The target is the Stage 0 sporulation protein A homolog from Halarsenatibacter silvermanii, possibly a single domain of it: MLVIDDNSSARKISEEYLQAFGFRTELAVDGETVLEKMKEAETSYDLLLMDWKLPGINGLEAAQKIREEYAVQTRSEIILVSAFDREEIMTEPGSRYISDFLIKPFSPSSLFDTIMDVFGYSGRDIVQE

The starting binder is an antibody Fv: VH: EVQLVESGGGLVQPGGSLRLSCAASGFTSDKRVTHWVRQAPGKGLEWVGLILSKIQKSIYDPKFQDRATISADNSKNTAYLQMNSLRAEDTAVYYCARYRKYALEYWGQGTLVTVSS VL: DIQMTQSPSSLSASVGDRVTITCRASRDIDNRLNWYQQKPGKAPKVLIYYADNLQEGVPSRFSGSGSGTDYTLTISSLQPEDFATYYCLQYDGPPLTFGQGTKVEIK

Predicted starting complex, target first:
Amino acid sequence: MLVIDDNSSARKISEEYLQAFGFRTELAVDGETVLEKMKEAETSYDLLLMDWKLPGINGLEAAQKIREEYAVQTRSEIILVSAFDREEIMTEPGSRYISDFLIKPFSPSSLFDTIMDVFGYSGRDIVQE
Amino acid sequence: EVQLVESGGGLVQPGGSLRLSCAASGFTSDKRVTHWVRQAPGKGLEWVGLILSKIQKSIYDPKFQDRATISADNSKNTAYLQMNSLRAEDTAVYYCARYRKYALEYWGQGTLVTVSS
Amino acid sequence: DIQMTQSPSSLSASVGDRVTITCRASRDIDNRLNWYQQKPGKAPKVLIYYADNLQEGVPSRFSGSGSGTDYTLTISSLQPEDFATYYCLQYDGPPLTFGQGTKVEIK
């Protein structure tokens, strides 16, 4: 799991929640650092928990670059974290690169629900009924 | 339609081990969350743990973490619960259940494990 | 860990009665609560998710309410098929915990 947030308290809280759920976590403070980690990683991250508002390139811009430029990493699930509601985020062009959204402030239960949905959503199996 | 079928239950001596299987049939997907829940005779339901099959990540109730292992074989659409160091209080029907949309929507029929000398 | 205290542990009722079952969480679980029905020899079946949402296919006589730490399952007019054991489940975070169950019996 990779947590990307420029706020040290929010980053620590997210790390603590994920570690309590039993995930191994890594941290990044901005979008450029995320891209460096994606470029240098030998294996993909399972999940990115990424704040929309980051210094430099924002979370949606980072998500777009990850999907378009780092094809090896396209299997990572991306949860975008934002203080803005889902409606406002959905108007942004980069929103199509996001697996799901999480509105700040969030609880451990909201994070757990979102992770379960991202990994438990079976997707549409092609079945002739 | 997803169906879940548990197997591998039976009689085991104290200190023994069992491996339970949860075979899913129907649709195939790499995005699955499978839970294991048990119920001692005449008692309530107790959560054991879960697995995120896509990434092979398991989460346990701490009281089972030292002696339970949940795993999955995605090619067989099957999840497993390995229990070691079994005791009499581990006697229960063991269910697997699949998460969907904020609930354990699909359940198997359960498999009985009896731990007795 | 979040403790779920379910009450009553059993009750006797007649067909047509209104039945109320409660669960209390040891801390605020922000509506992360399911209600399950279990008949003897069968697996549980979800009735209510996210505290007050009725699962598809479940009769409208079932309803959920509550918030914070206190949650209620109500059966407005008990039917013969409703004699079963009912469980709440909190999923605010792992470990997930069930209430101890409420057995609803024929009076």

Binder residues are marked HC for the heavy chain or LC for the light chain, and unmarked residues belong to the target. Numbering runs sequentially along each chain and follows no antibody scheme. Every structure and outcome here is a computed prediction, untested at the bench.

The site centers on a target helix that presents the hydrophobic F112, M116 and F119 alongside the polar S109, D113 and D117. Nearby lie F21, G22, F23, D46 and E77. From CDR-H1 and CDR-H2, HC K31, HC V33, HC L52 and HC I55 gather around F119, while HC K31 and HC K54 form salt bridges with E77. In CDR-H3, HC Y99 rests on M116 and hydrogen bonds to D117. LC P94 and LC L96 cover F112, and LC R32 pairs with D113. Each round alters the current lead, initially the starting design, and is judged against it.

Round 1 combines HC I55V with LC P94V, and predicted affinity falls sharply. In the current lead, HC I55 lies against D46 and F119, and LC P94 in CDR-L3 against F21 and F112. The variant has no reliable binding pose, so its contacts are unknown. Valine shortens the isoleucine's reach and removes the proline's restraint on the backbone, and either change could loosen the fit.

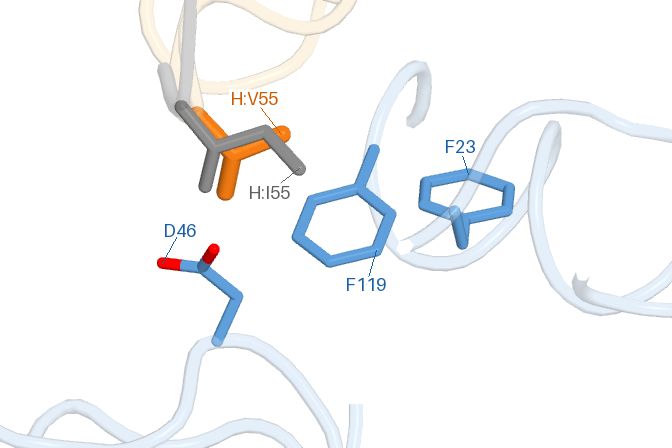
HC I55V is overlaid on the earlier design's pose near F23, D46 and F119, with the old side chain gray, the new one orange and target residues blue. Each close-up shows one of several predicted models, with close polar atoms joined by dashes; a bond that most other predictions lack is treated as absent in the text.

In round 2, HC I55R and HC K57Y are expected to hurt badly. Both sit in CDR-H2, where HC K57 lies along G22 and F23 and hydrogen bonds to the G22 backbone. An arginine might in principle pair with D46, but it also puts charge where isoleucine meets the F119 ring. No dependable pose emerges to show which substitution is responsible.

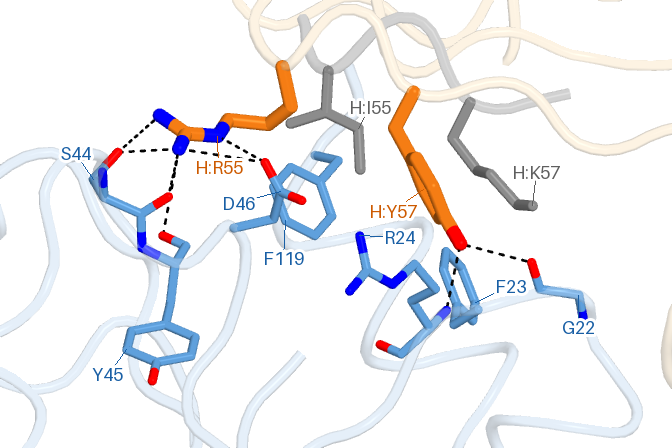
HC I55R and HC K57Y are shown with G22, F23, D46 and F119.

Round 3 makes a single substitution, LC G93A, and predicted affinity falls. The CDR-L3 glycine only grazes F112, and the alanine has no stable contact with the target. So small a difference does not readily explain the result.

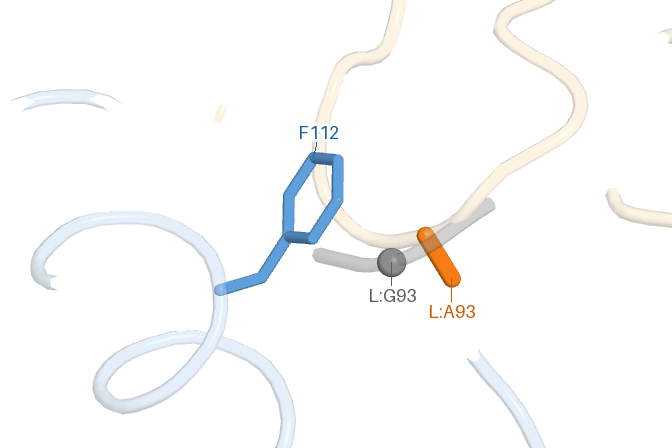
LC G93A is shown beside F112.

Round 4 brings HC F27H and HC K31Y into CDR-H1, with a steep drop in predicted affinity. HC F27 has no consistent target contact at this stage, but HC K31 both pairs with E77 and leans on F119. Lysine suits that double role because it has a hydrocarbon stem and a charged tip. Tyrosine cannot form the salt bridge, a plausible cost, though the variant's pose is too uncertain to confirm it.

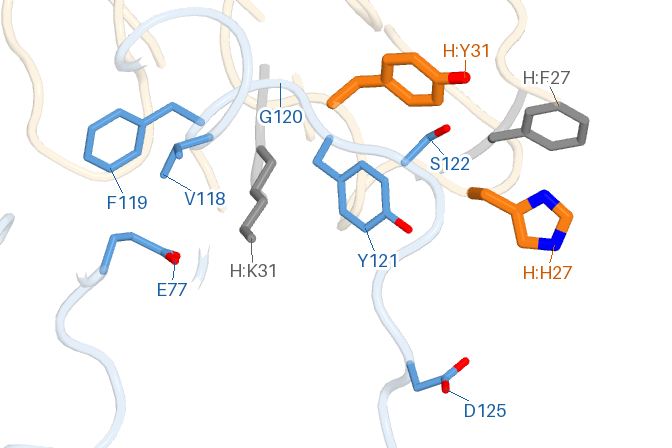
HC K31Y and HC F27H are shown with E77, F119 and Y121.

HC S29R and HC I59F, in round 5, are also expected to hurt severely. Both original residues are peripheral: HC S29 in CDR-H1 brushes D125, and HC I59 in CDR-H2 brushes F21 and F112. An arginine near an acid and a ring near other rings look reasonable chemically, yet the variant finds no convincing pose. The larger side chains may lack room.

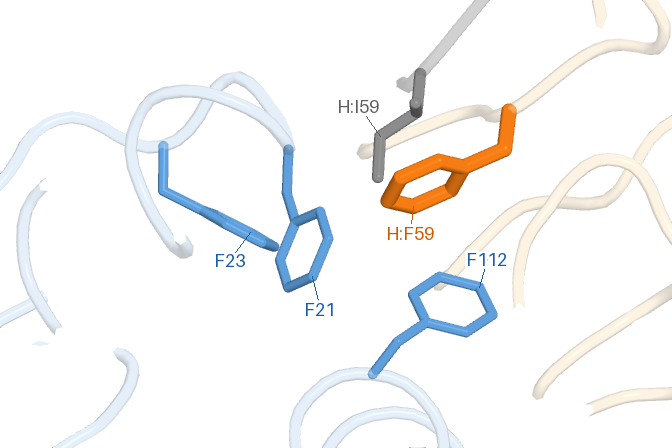
HC I59F is shown with F21, F23 and F112.

Round 6 introduces HC L50D and HC Y99D, and predicted affinity plunges. HC L50 in CDR-H2 sits at the fringe of F112 and M116, while HC Y99 engages M116 and D117. No trustworthy pose remains. Aspartates here would probably pay to shed water beside hydrophobic residues, and they would face repulsion from the acids on the helix.

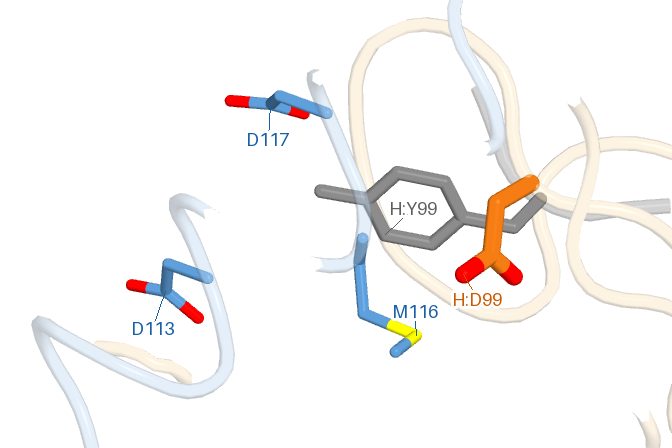
HC Y99D is overlaid on the earlier design's pose near D113, M116 and D117.

Round 7 makes HC R32Y alone, and predicted affinity rises. The CDR-H1 arginine holds F119 through a hydrogen bond between the two backbones, which does not require a particular side chain. Tyrosine keeps that bond and adds packing against Y121, in the loop after the helix. This aromatic contact likely outweighs the packing that HC V33 loses on G120 and HC Y99 loses on D117. The variant becomes the current lead.

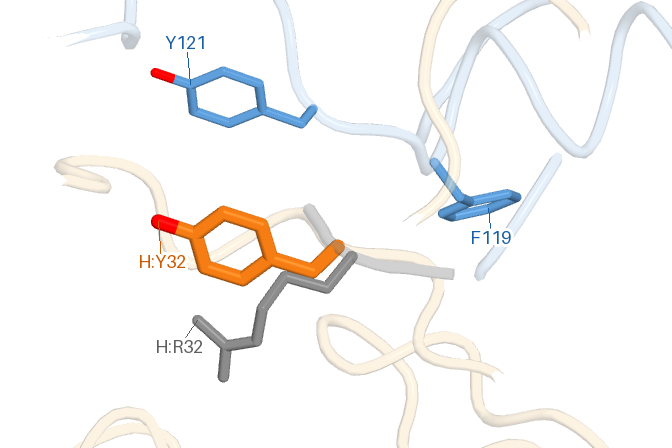
HC R32Y is shown with F119 and Y121.

With HC F27L and HC K57L in round 8, predicted affinity falls. In the current lead HC F27 also rests on Y121, which the leucine fails to engage. HC L57 stays against F23 but has no polar tip to bond with the G22 backbone. HC Y32 also comes off Y121, and HC Y102 off D113. The phenylalanine may help organize the aromatic cluster, although the lost hydrogen bond could matter as well.

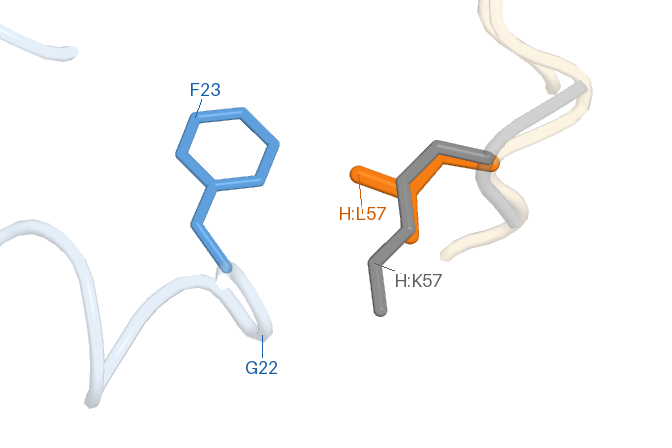
HC K57L is shown with G22 and F23.

Round 9 places HC Y99M and HC Y102F in CDR-H3, a pairing expected to hurt. The methionine gives up the tyrosine's hold on M116 and only skims G120 and Y121. HC F102 keeps its packing on D113 and extends it to D117. Elsewhere, HC V33 and HC K54 leave F119, and HC K54 loses a hydrogen bond to the R75 backbone. Thinner coverage of M116 and F119 is the likeliest explanation.

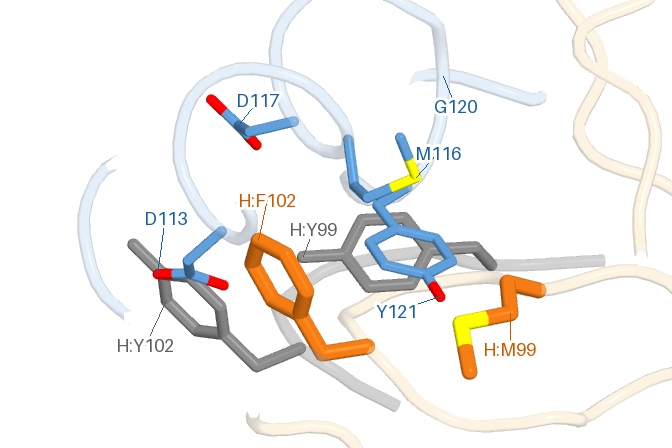
HC Y102F and HC Y99M are shown with D113, M116, D117, G120 and Y121.

Round 10 tries HC L50N and HC K57S, and the fall in predicted affinity is large. The leucine just reaches M116, while the lysine spans F23 and the G22 backbone. Asparagine brings a polar group toward a hydrophobic surface, and serine is probably too short to do the lysine's job. These remain guesses, since the variant cannot be placed with confidence.

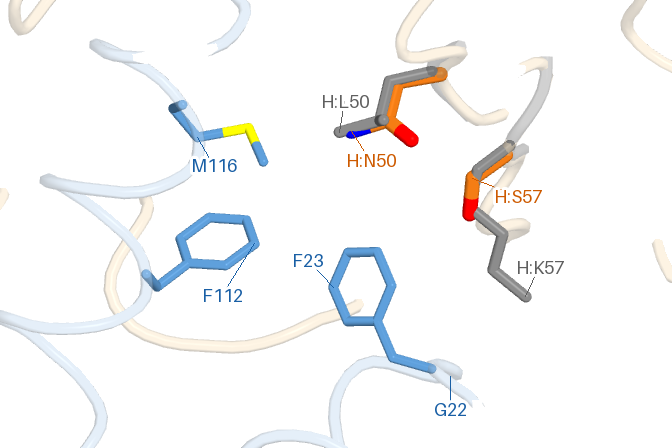
HC K57S and HC L50N are overlaid on the earlier design's pose near G22, F23, F112 and M116.

In round 11, HC L52I and HC Y106I are expected to hurt. HC I52 contacts F23, M116 and F119 just as the leucine does. At the end of CDR-H3, HC I106 loses the tyrosine's faint touch on Y121, and HC Y32 slips off Y121 too. That suggests a cost around Y121, though the different branching of HC I52 could also worsen the fit.

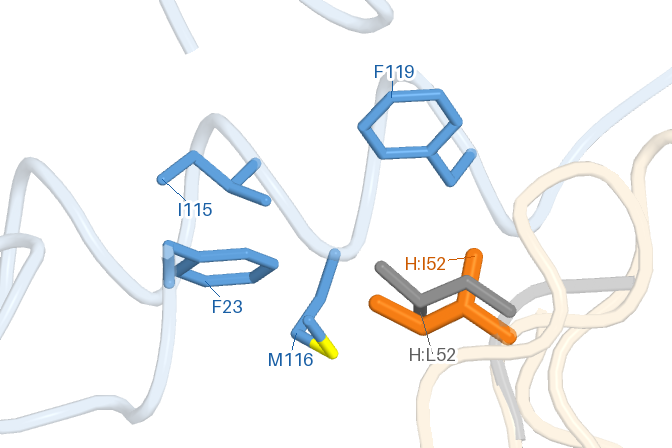
HC L52I is shown with F23, I115, M116 and F119.

Round 12 pairs HC Y99W with HC R100L in CDR-H3, and predicted affinity falls a long way. Each new residue keeps its predecessor's partner, M116 for HC W99 and Y121 for HC L100, and HC Y106 even gains packing on I126. However, HC V33 separates from F119, HC L52 from M116 and HC Y102 from D113. The bulkier tryptophan may push its neighbors off the helix, but the removal of the arginine cannot be ruled out as a cause.

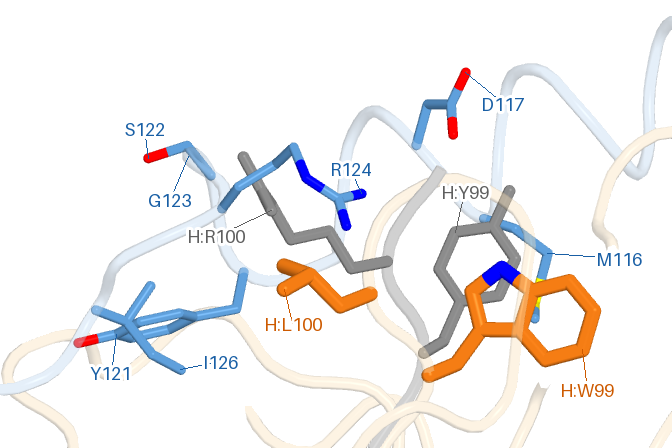
HC R100L and HC Y99W are shown with M116, D117, Y121 and I126.

Round 13 combines HC K57H with LC D30E and is expected to help. The histidine hydrogen bonds to the backbone of F21 in place of G22, and it lies against both G22 and F23. Its compact ring offers a flat face and polar nitrogens, a sensible match for exposed backbone beside a phenylalanine. LC E30 in CDR-L1 loses the aspartate's slight touch on S107.

The surrounding contacts shift as well. HC L50 settles on M116 and HC I55 on F23, and LC D92 gains a backbone hydrogen bond to S109. Meanwhile HC L52 releases F23 and M116, and HC Y102 releases D113. The histidine looks the likelier contributor, but it is not tested alone. Both substitutions join HC R32Y in the current lead.

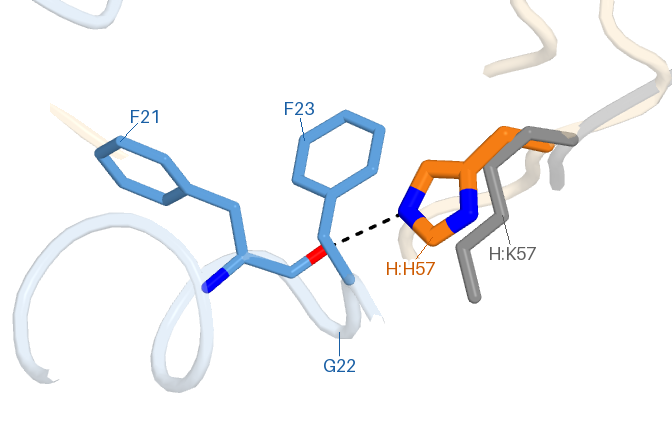
HC K57H is shown with F21, G22 and F23.

Predicted affinity falls in round 14, which makes HC F27M and HC K31F. Neither new side chain holds the target. HC F27's packing on Y121 disappears, as do HC K31's salt bridge to E77, its hydrogen bond to the V118 backbone and its packing on F119. Even the backbone bond from HC Y32 to F119 goes, suggesting that this stretch of CDR-H1 has shifted. As in round 4, an aromatic ring appears a poor stand-in for the lysine, although HC F27 changes both times.

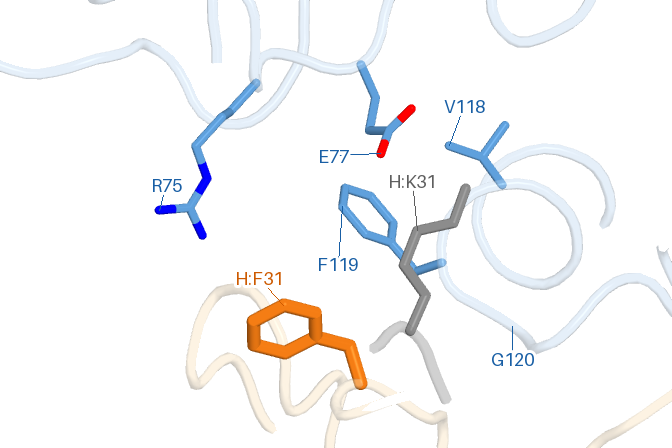
HC K31F is shown with E77, V118 and F119.

Round 15 makes HC V33F and HC I59Q, which are expected to hurt greatly. HC V33 is tucked against M116 and F119 in the current lead, so a phenylalanine may overfill the space. Glutamine puts a polar group where HC I59 skirts F21 and F112. Without a credible pose, the two effects cannot be separated.

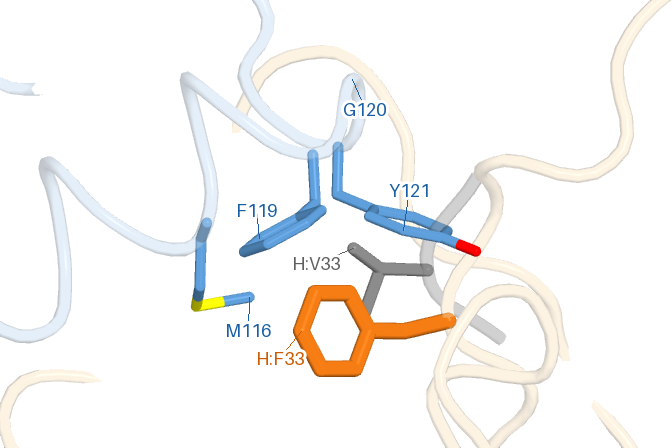
HC V33F is shown with M116, F119, G120 and Y121.

For HC I55Y with HC Y99W, in round 16, predicted affinity drops steeply. HC I55 now fits among F23, D46 and F119, while HC Y99 covers M116 and hydrogen bonds to D117. Both substitutions add bulk, and tryptophan lacks the tyrosine's hydroxyl. Crowding is a reasonable inference, but no pose is firm enough to show it.

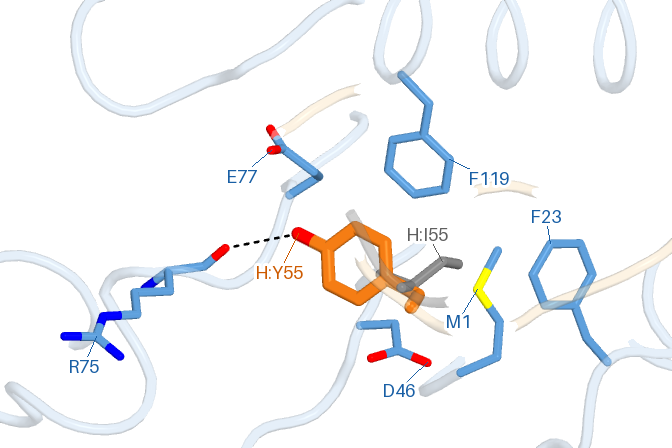
HC I55Y is shown with F23, D46, E77 and F119.

Round 17 changes adjacent CDR-L3 residues, LC D92A and LC G93L, and predicted affinity rises. Alanine gives up the aspartate's side-chain hydrogen bond to S109 but keeps the backbone one. Where glycine only grazes F112, leucine reaches F21 and P108. Set beside round 3, this suggests that the position rewards a side chain long enough to reach that hydrophobic patch, though LC D92A may share the credit.

Farther away, HC L52 regains M116, HC Y102 regains D113, and LC E30 forms a hydrogen bond to S107. HC V33 and HC L50 lose their packing on M116, and HC I55 loses F23. Both substitutions are kept.

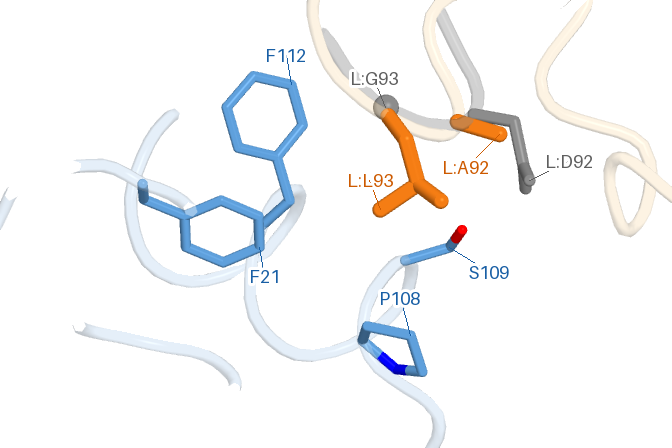
LC D92A and LC G93L are shown with F21, P108, S109 and F112.

The best design overall carries HC R32Y, HC K57H, LC D30E, LC D92A and LC G93L. Its interface is modelled with confidence, and its predicted affinity is far above that of the starting design.

Its sequence is: VH: EVQLVESGGGLVQPGGSLRLSCAASGFTSDKYVTHWVRQAPGKGLEWVGLILSKIQHSIYDPKFQDRATISADNSKNTAYLQMNSLRAEDTAVYYCARYRKYALEYWGQGTLVTVSS VL: DIQMTQSPSSLSASVGDRVTITCRASRDIENRLNWYQQKPGKAPKVLIYYADNLQEGVPSRFSGSGSGTDYTLTISSLQPEDFATYYCLQYALPPLTFGQGTKVEIK

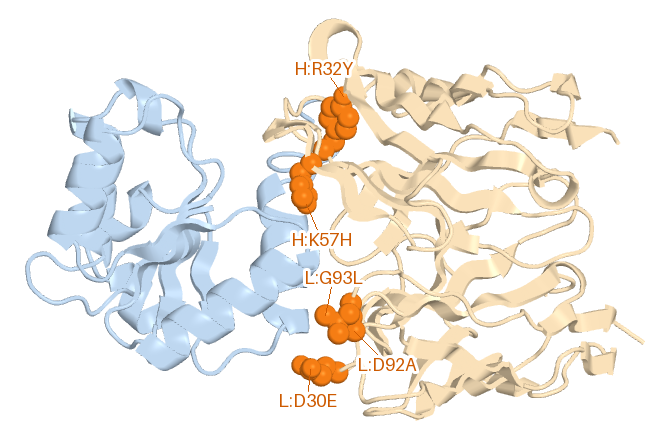
The whole final complex is shown with the target pale blue, the binder pale orange and the side chains that differ from the start as orange spheres.

For this target, the predictions favor close hydrophobic coverage of F112, M116 and F119 by side chains of the right size. HC L52, HC I55, LC P94 and LC L96 supply compact nonpolar shapes, and HC Y99 combines a ring for M116 with a hydroxyl suited to D117. The acids at the rim call for positive charge, with HC K31 and HC K54 facing E77 and LC R32 facing D113.

At the edges, the predictions favor aromatic residues around Y121. HC Y32 is the only substitution shown to help on its own, although in the final model it keeps just its backbone bond to F119, while HC F27, HC T28, HC S29 and HC R100 cover Y121 and V127 between them. On the other side, HC H57 suits the exposed F21 backbone, and LC L93 supplies the nonpolar reach for F21 and P108.

The predictions disfavor acidic or polar replacements for HC L50, extra bulk at HC V33 or HC Y99, and trading HC K31 for a ring. They also argue for leaving HC F27, HC I55 and HC Y99 as they are, since every variant altering one of them fares worse. These cautions all come from paired substitutions, so they are firmer for the combinations than for any single residue.